User: The target is the PEP-utilising enzyme mobile domain-containing protein from an Acidimicrobiaceae bacterium.
Target sequence: MEKIGTGQKTYDYKIIRGLWKRLEGPEDVLDLMDTGTDGVIAVIRDAGATFLSPIFDDLSGVICTEGTIRSHIGIVSREFQIPGLIAAEFSHEPENGTAIILDGTETTGSIYLAD
Starting nanobody: QVQLQESGGGLVQAGGSLTLSCAVSGLTSSLVVMGWFRQAPGKEREFVAAIIPVSGKTYYTDSVKGRFTISRDNAKNTVFLQMNSLKPEDTAVYYCAAGKNLRNPEISDQGAYDYWGQGTQVTVSS

Structure prediction before any mutation:
């Protein structure tokens, strides 16, 4: 399997599989609520963003490219025990719907393509 | 659906070796953890070893470290347990197990595993 990224874990989660879904704002969340949140790993830029609040507890995971584990997403990730990766860097961004694995078994969190 | 089938069990003298195999069939998506548990008569099922397919990271219970090696053959989607320096206390039914998600449970926790094989008997005589 191909490792495509790394970041800071929001807590000591182990390993999960889900579907990559880039979300840009509240309208994308509304669309996702219509199509379903099961198995979705939400990908956003800003770890301080609050627009995920309506669906957060239903997500399989969350990836933020900016911010810290002390930001809003970090706090709710720990509160709801939804695996989170903050300040994530990746070599390329897969298409929405691509299966990925978040591997938290080491100190650094990793992202793998699951195909 | 996903099915796990163990093989390779049998009777062996103390100090001997066995290789257990677990064939995985019906797989439609990636598994995140694969492992072995064992259950001796009158005891609870206990963790033996696990492997994380994406990284190759392995885990072992203390009593088998240095004697057992878990590995996997990607081409055949098969997981192996090489058991060396076998002792009478290793006598048990050995179960292959696999999981789709390991969000919060420990790797040694049975609840982390969604699929189980039927088991294969290993008997170590003195």
């Amino acid at each position: 399997m191909e490792k495509i990224g790394t970041g800071q874990k929001t807590y000591d989660y182990k390993i999960i599989r889900g579907l990559w879904k880039r979300l840009e704002g509240p309208e994308d969340v509304l669309d996702l609520m219509d199509t379903g949140t099961d198995g979705v790993i939400a990908v956003i830029r800003d770890a301080g963003a609050t627009f995920l609040s309506p669906i957060f507890d239903d997500l399989s995971g969350v990836i933020c490219t900016e911010g810290t584990i002390r930001s809003h997403i970090g706090i709710v990730s720990r509160e709801f025990q939804i695996p989170g990766l903050i300040a994530a860097e990746f070599s390329h961004e897969p298409e929405n719907g691509t299966a990925i694995i978040l591997d938290g078994t080491e100190t650094t969190g990793s992202i793998y393509l699951a195909d | 659906q996903v099915q796990l089938q163990e093989s390779g069990g049998g009777l062996v003298q103390a100090g001997g070796s066995l290789t257990l195999s677990c064939a995985v069939s019906g797989l439609t998506s990636s598994l995140v953890v694969m492992g072995w548990f064992r259950q001796a008569p009158g005891k609870e099922r206990e963790f033996v070893a696990a492997i994380i397919p994406v990284s190759g990271k392995t885990y072992y219970t203390d009593s088998v470290k240095g004697r057992f090696t878990i590995s996997r053959d990607n081409a055949k989607n098969t997981v192996f347990l090489q058991m060396n320096s076998l002792k009478p206390e290793d006598t048990a039914v050995y179960y292959c197990a696999a999981g789709k998600n390991l969000r919060n449970p420990e790797i040694s926790d049975q609840g982390a595993y969604d699929y189980w094989g039927q088991g294969t008997q290993v008997t170590v005589s003195s």
Everything discussed here, structures and outcomes alike, is computed: a structure prediction model's interface score decides each result, and no assay has been run. Round 1 makes two changes, S to V at position 30 and S to N at position 55. What happens?

Model: The pair is favored by the calculation, and both changes enter the template. Positions count straight along the chain, which puts 30 in CDR1 and 55 in CDR2. S30 hydrogen-bonds to the backbone of the target's A114; V30 gives that up and only comes near the target's R17. S55 merely sits close to the target's D103 and Y112, whereas N55 hydrogen-bonds to D103 and T105. The longer, polar amide probably suits that spot better, though the two changes weren't tested apart.

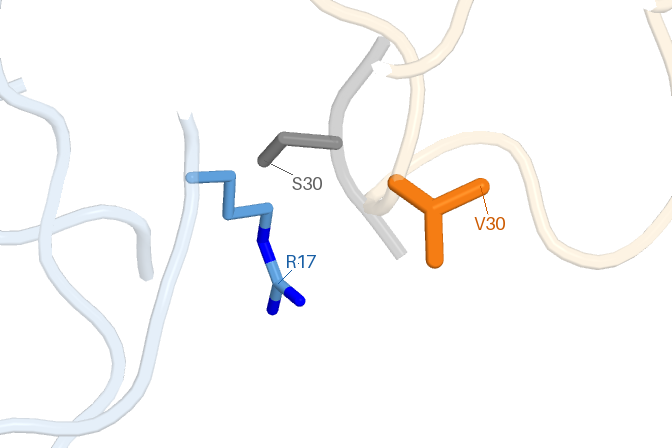
Close-up of S to V at position 30 near the target's R17, with the old side chain gray, the new one orange and the target blue. Each close-up shows one of several predicted models, with close polar atoms joined by dashes; only those that persist from model to model count as bonds in the text.

User: Round 2 works on CDR2: N to T at position 55 and Y to G at position 59. Y59 packs against the target's K14. How does the pair do?

Model: It is strongly disfavored, and the template stays as it is. The model no longer places the binder with confidence, so there are no new contacts to read. At risk were N55's hydrogen bonds to D103 and T105 and Y59's packing on K14. Threonine is shorter than asparagine, and glycine has no side chain to pack, which may explain the collapse. The blame can't be divided between them.

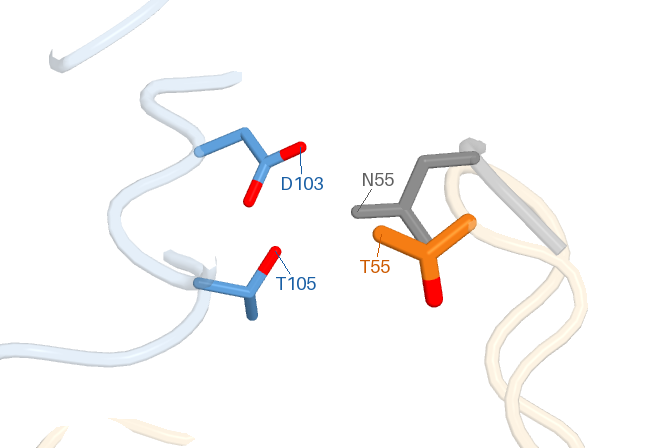
Close-up of N to T at position 55, with the target's D103 and T105.

User: In round 3, V becomes S at position 32 in CDR1, and I becomes P at position 52 in CDR2. What do those two residues do beforehand, and what follows?

Model: Predicted binding is sharply reduced, so neither change is kept. In the template, V32 and I52 both pack on the target's I15, one greasy side chain against another. Serine is small and polar, a poor match for isoleucine, and that may be part of the trouble. The prediction has no reliable pose for the variant, so the share due to P52 remains open.

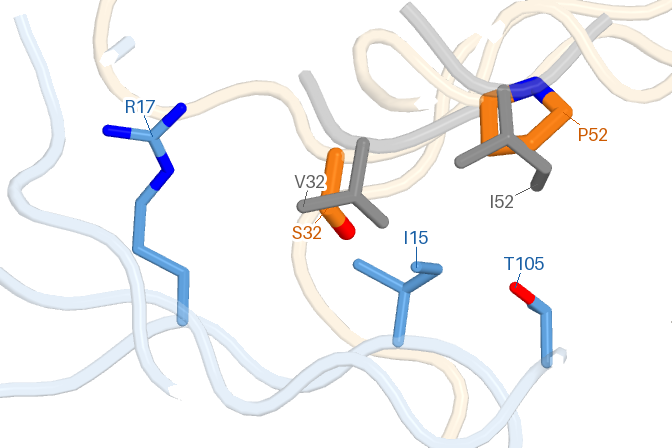
Close-up of I to P at position 52 and V to S at position 32, with the target's I15, R17 and T105.

User: Round 4 takes K to A at position 57, removing a lysine that forms a salt bridge with the target's E106, and L to I at position 102 in CDR3. Does the score move?

Model: Hardly: predicted binding is unchanged, and the template stands. A57 has no steady contact, so the salt bridge goes, along with K57's hydrogen bond to the backbone of T105. I102 keeps all that L102 had, namely backbone pairing with the target's K14 and I15 and packing on both. Leucine and isoleucine are similar in size and greasiness, which fits. The lysine's contacts seem to count for little here, unless I102 quietly makes up for them.

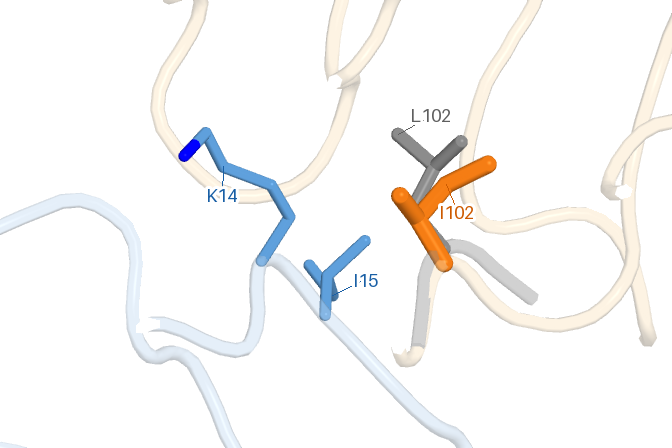
Close-up of L to I at position 102, beside the target's K14 and I15.

User: For round 5, the changes are S to R at position 29 and Y to I at position 59. S29 uses its backbone to hydrogen-bond to the target's R17. Does arginine fit there?

Model: The combination is disfavored by the calculation and isn't carried forward. R29 keeps the backbone hydrogen bond, but it brings a positive charge close to R17, which is also positive, a likely handicap. Meanwhile I59 loses Y59's packing on K14. Other contacts disappear too: V54 on I15, N101's hydrogen bond to the backbone of R17, and the one from P105's backbone to K14. Either change could be responsible.

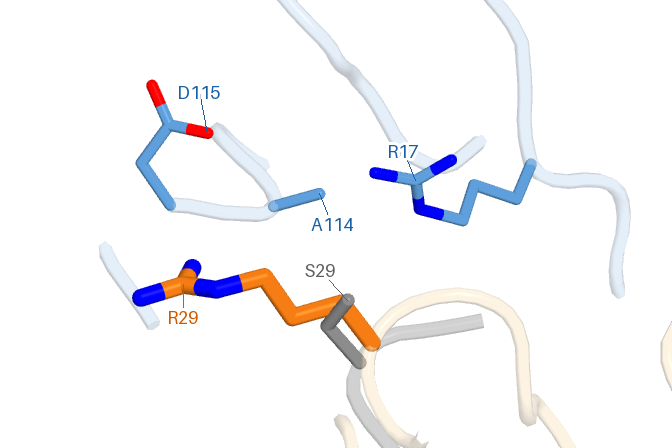
Close-up of S to R at position 29, with the target's R17, A114 and D115.

User: Round 6 pairs T to P at position 28 with E to D at position 106 of the binder, not to be confused with the target's own E106. Neither residue has a steady contact with the target. Can such changes matter?

Model: They do in the model: predicted binding is improved, and both join the template. P28 and D106 are as free of steady contacts as the residues they replace, so the interface offers no explanation. An effect on the shape of the loops is possible, but nothing here shows it.

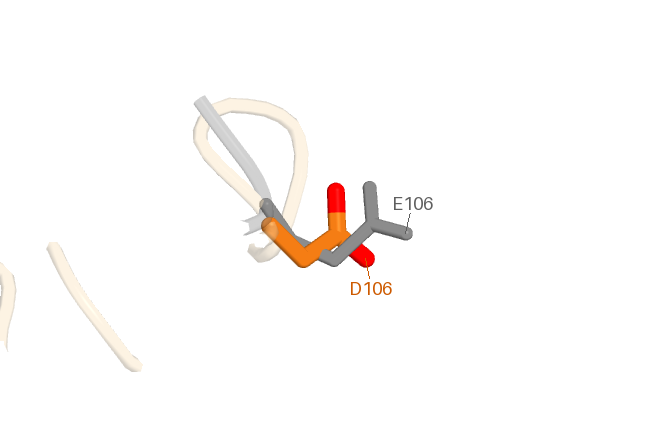
Close-up of E to D at binder position 106, where no target residue is near enough to be drawn.

User: Round 7 has L to Q at position 102 and G to R at position 111, both in CDR3. Would a polar side chain be accepted at 102?

Model: In this pairing, yes. The calculation favors it, and the template now carries Q102 and R111. Q102 retains the backbone pairing with K14 and I15, which doesn't depend on a particular side chain, and still packs on K14, though no longer on I15. R111 touches nothing steadily, as G111 did before it. P105 gains packing on the target's Y11. That is a modest contact change, and it doesn't settle which substitution helps.

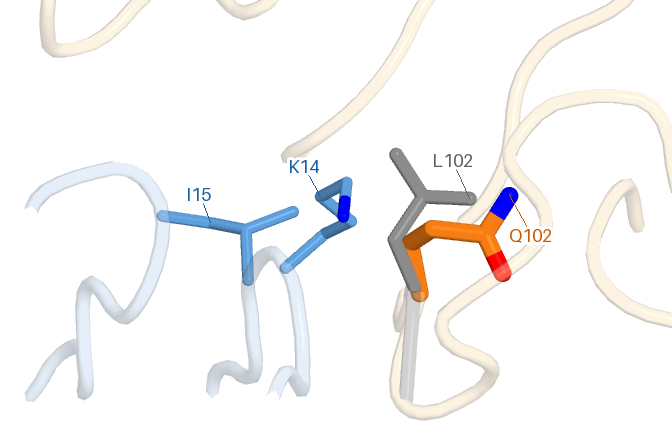
Close-up of L to Q at position 102, with the target's K14 and I15.

User: Next, in round 8, P becomes G at position 105 and D becomes V at position 109. P105 packs on the target's Y11 and D12, and its backbone hydrogen-bonds to K14. What is the effect?

Model: Predicted binding is reduced, and the template is kept. G105 just grazes K14, probably because glycine has no side chain to lay against Y11 and D12. V109, like D109, makes no steady contact. Q102 picks up packing on I15, while Y59 lets go of K14. The loss at 105 is a reasonable suspect, but D109V came with it.

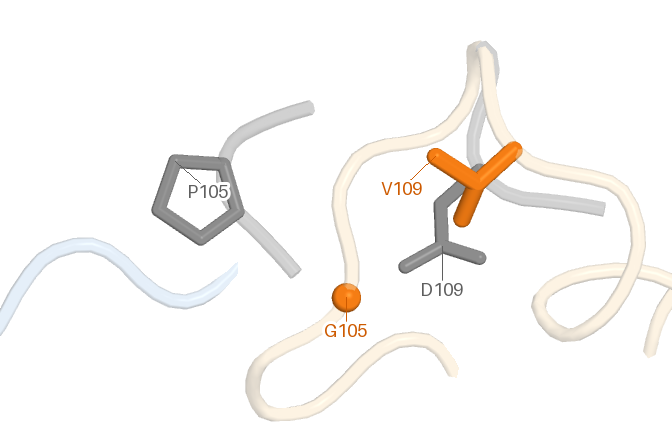
Close-up of P to G at position 105 and D to V at position 109, where no target residue is near enough to be drawn.

User: Round 9 tries G105 again, this time with G to P at position 99, a CDR3 residue without steady target contacts. How does that come out?

Model: Much worse than the template, which remains in place. The predicted pose is too uncertain to interpret. P105's contacts with Y11, D12 and K14 are again the ones put at stake. G99 had none to lose, so the contacts can't say what P99 contributes.

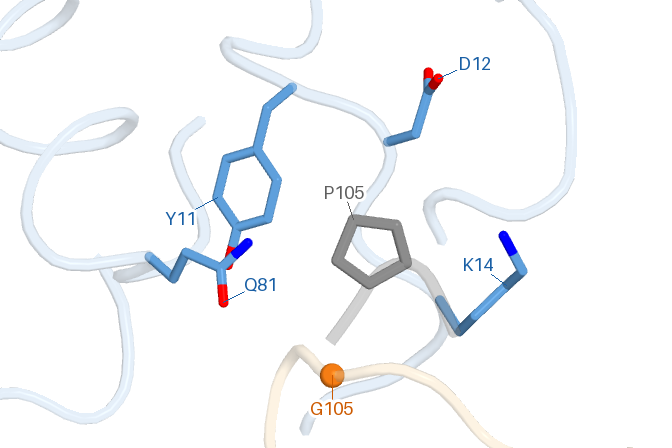
Close-up of P to G at position 105, with the target's Y11, D12, K14 and Q81.

User: Round 10 returns to two earlier positions, with S to N at 29 and Y to S at 59. Is a milder residue at 29 acceptable?

Model: Not in this company: the pair is heavily disfavored, and the template is untouched. S29 now only skirts R17, while Y59 packs on K14. Serine is far smaller than tyrosine and has no ring to offer K14, a plausible weakness. With no dependable pose, N29 can't be judged separately.

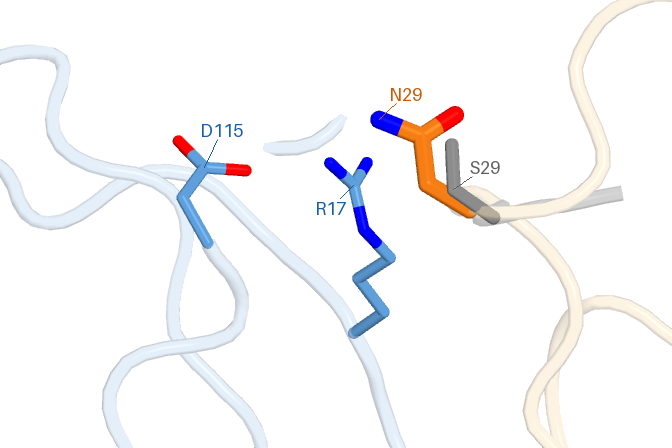
Close-up of S to N at position 29, with the target's R17 and D115.

User: Round 11 puts Y in place of V at position 32 and, once more, P in place of I at position 52. V32 now packs on both I15 and R17. Does a large aromatic work there?

Model: The calculation marks the pair down severely, so V32 and I52 stay. No trustworthy placement comes out. Tyrosine is much bulkier than valine and may not fit the same space. Yet P52 was also present in round 3's failure, so it is an equal suspect, and no round tests it alone.

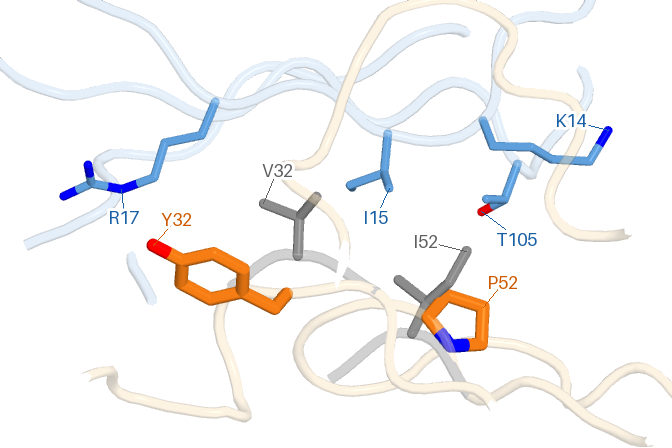
Close-up of V to Y at position 32 and I to P at position 52, with the target's K14, I15, R17 and T105.

User: Round 12 changes Q back to L at position 102 and P to Q at position 105. What does the exchange bring?

Model: A reduction in predicted binding, and no change to the template. L102 regains packing on I15 and keeps it on K14, but its backbone now pairs only with I15. Q105 stays near K14 without P105's packing or hydrogen bond. Elsewhere, V30 packs on A114, V32 on I101, and R103's backbone pairs with K14. Against that, K57 loses its salt bridge, Y59 its packing, and R103 a backbone hydrogen bond to Y11. The contacts are mixed and give no clear cause.

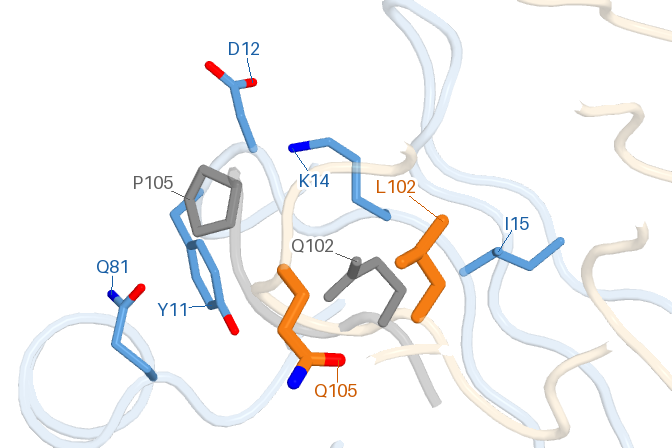
Close-up of Q to L at position 102 and P to Q at position 105, with the target's Y11, D12, K14, I15 and Q81.

User: Round 13 makes three changes: I to Y at position 52, Y to L at position 59 and I to S at position 107. Could a tyrosine at 52 stand in for the one at 59?

Model: It does reach K14, along with I15 and T105, but the set is still strongly disfavored and is dropped. L59 has no steady contact, and S107 stays loosely near K14, as I107 did. R103 gains a hydrogen bond to the backbone of the target's Q81, while P105 loses its contacts with Y11 and K14. More contact at 52 evidently isn't enough, and the three changes can't be told apart.

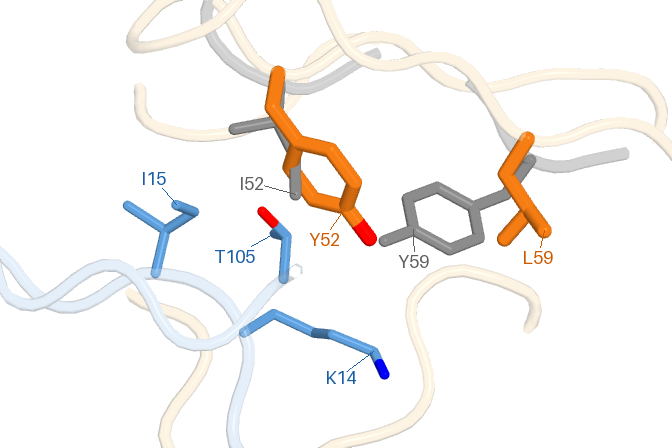
Close-up of I to Y at position 52 and Y to L at position 59, with the target's K14, I15 and T105.

User: Round 14 takes round 9's pair, G to P at position 99 and P to G at position 105, and adds Q to L at position 102. Does the leucine matter?

Model: It appears decisive in this setting. Predicted binding is improved, and all three changes enter the template, whereas the same pair without L102 fell far behind that same template. L102 packs on K14 and I15, and its greasy side chain probably suits I15 better than glutamine does. P28 now packs on R17, V30 on M1 and V32 on I16. The price is I52's packing on I15, Y59's on K14, P105's contacts and R103's backbone bond to Y11.

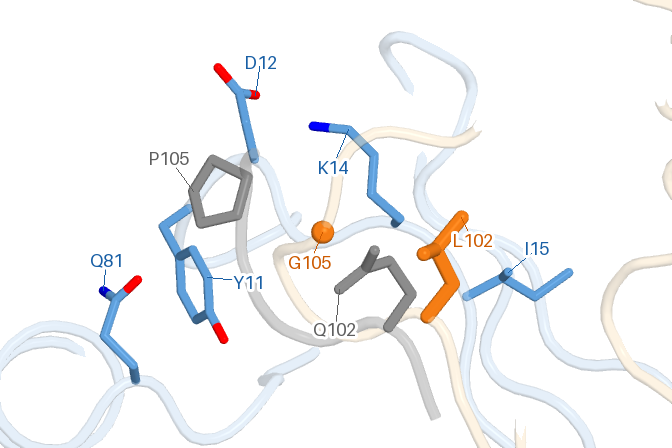
Close-up of Q to L at position 102 and P to G at position 105, with the target's Y11, D12, K14, I15 and Q81.

User: In round 15, V becomes P at position 54 and R becomes H at position 103. V54 packs on the target's M1, I101 and Y112. What does R103 do, and can histidine replace it?

Model: The pair is very unfavorable in the calculation, and the template holds. R103 pairs with K14 through its backbone, packs on I16 and P83, and hydrogen-bonds to the backbone of Q81. Histidine is shorter and may not cover all of that. The binding pose becomes unreliable, so V54's replacement could matter just as much.

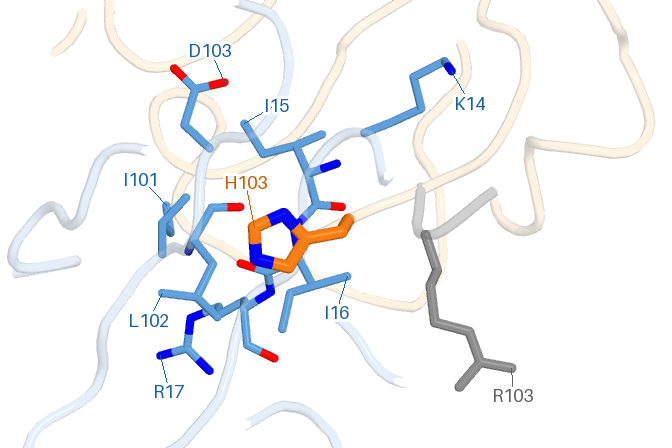
Close-up of R to H at position 103, with the target's K14, I15, I16 and R17.

User: Which design stands as the best, and what does this target want from a binder?

Model: The best is the template from round 14, with predicted binding much improved over the start.
Best design: QVQLQESGGGLVQAGGSLTLSCAVSGLPSVLVVMGWFRQAPGKEREFVAAIIPVNGKTYYTDSVKGRFTISRDNAKNTVFLQMNSLKPEDTAVYYCAAPKNLRNGDISDQRAYDYWGQGTQVTVSS

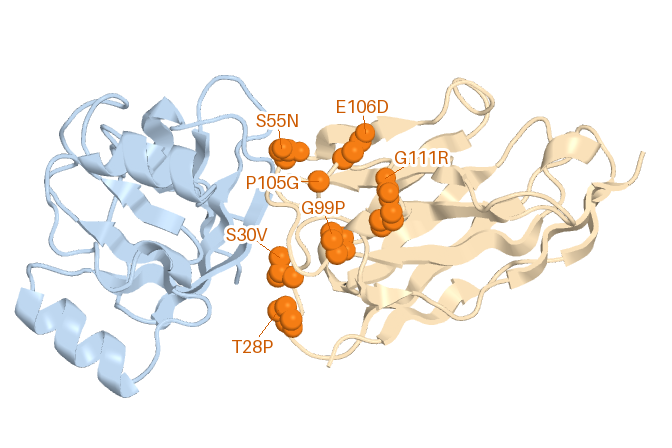
The whole complex, target pale blue and nanobody pale orange, with the side chains that differ from the start as orange spheres.

Model: The predictions favor a greasy core with polar contacts around it. V32 packs on the target's I15, I16, R17 and I101, and V54 on M1, I101 and Y112, so both call for a compact aliphatic side chain. Serine or tyrosine at 32 and proline at 54 appear only in failed combinations. I52 is best left alone, since proline failed twice and tyrosine once, always with other changes.

Around that core, N55 suits D103 and T105, N101 holds the backbone of R17, and R103 reaches I16, P83 and Q81. K57's salt bridge with E106 looks optional. At 102, backbone pairing survives several side chains, but leucine is the predicted choice alongside P99 and G105. Position 105 depends on its neighbors: glycine loses in two combinations and wins in one.

Replacing Y59 is a poor bet, as G, I, S and L all came with losses, although none was tried alone and the best design no longer shows its contact with K14. Changes at S29 fared badly too, but always beside a change at 59. Finally, the gain in round 6 has no visible contact behind it, a reminder that contacts explain only part of what the model prefers.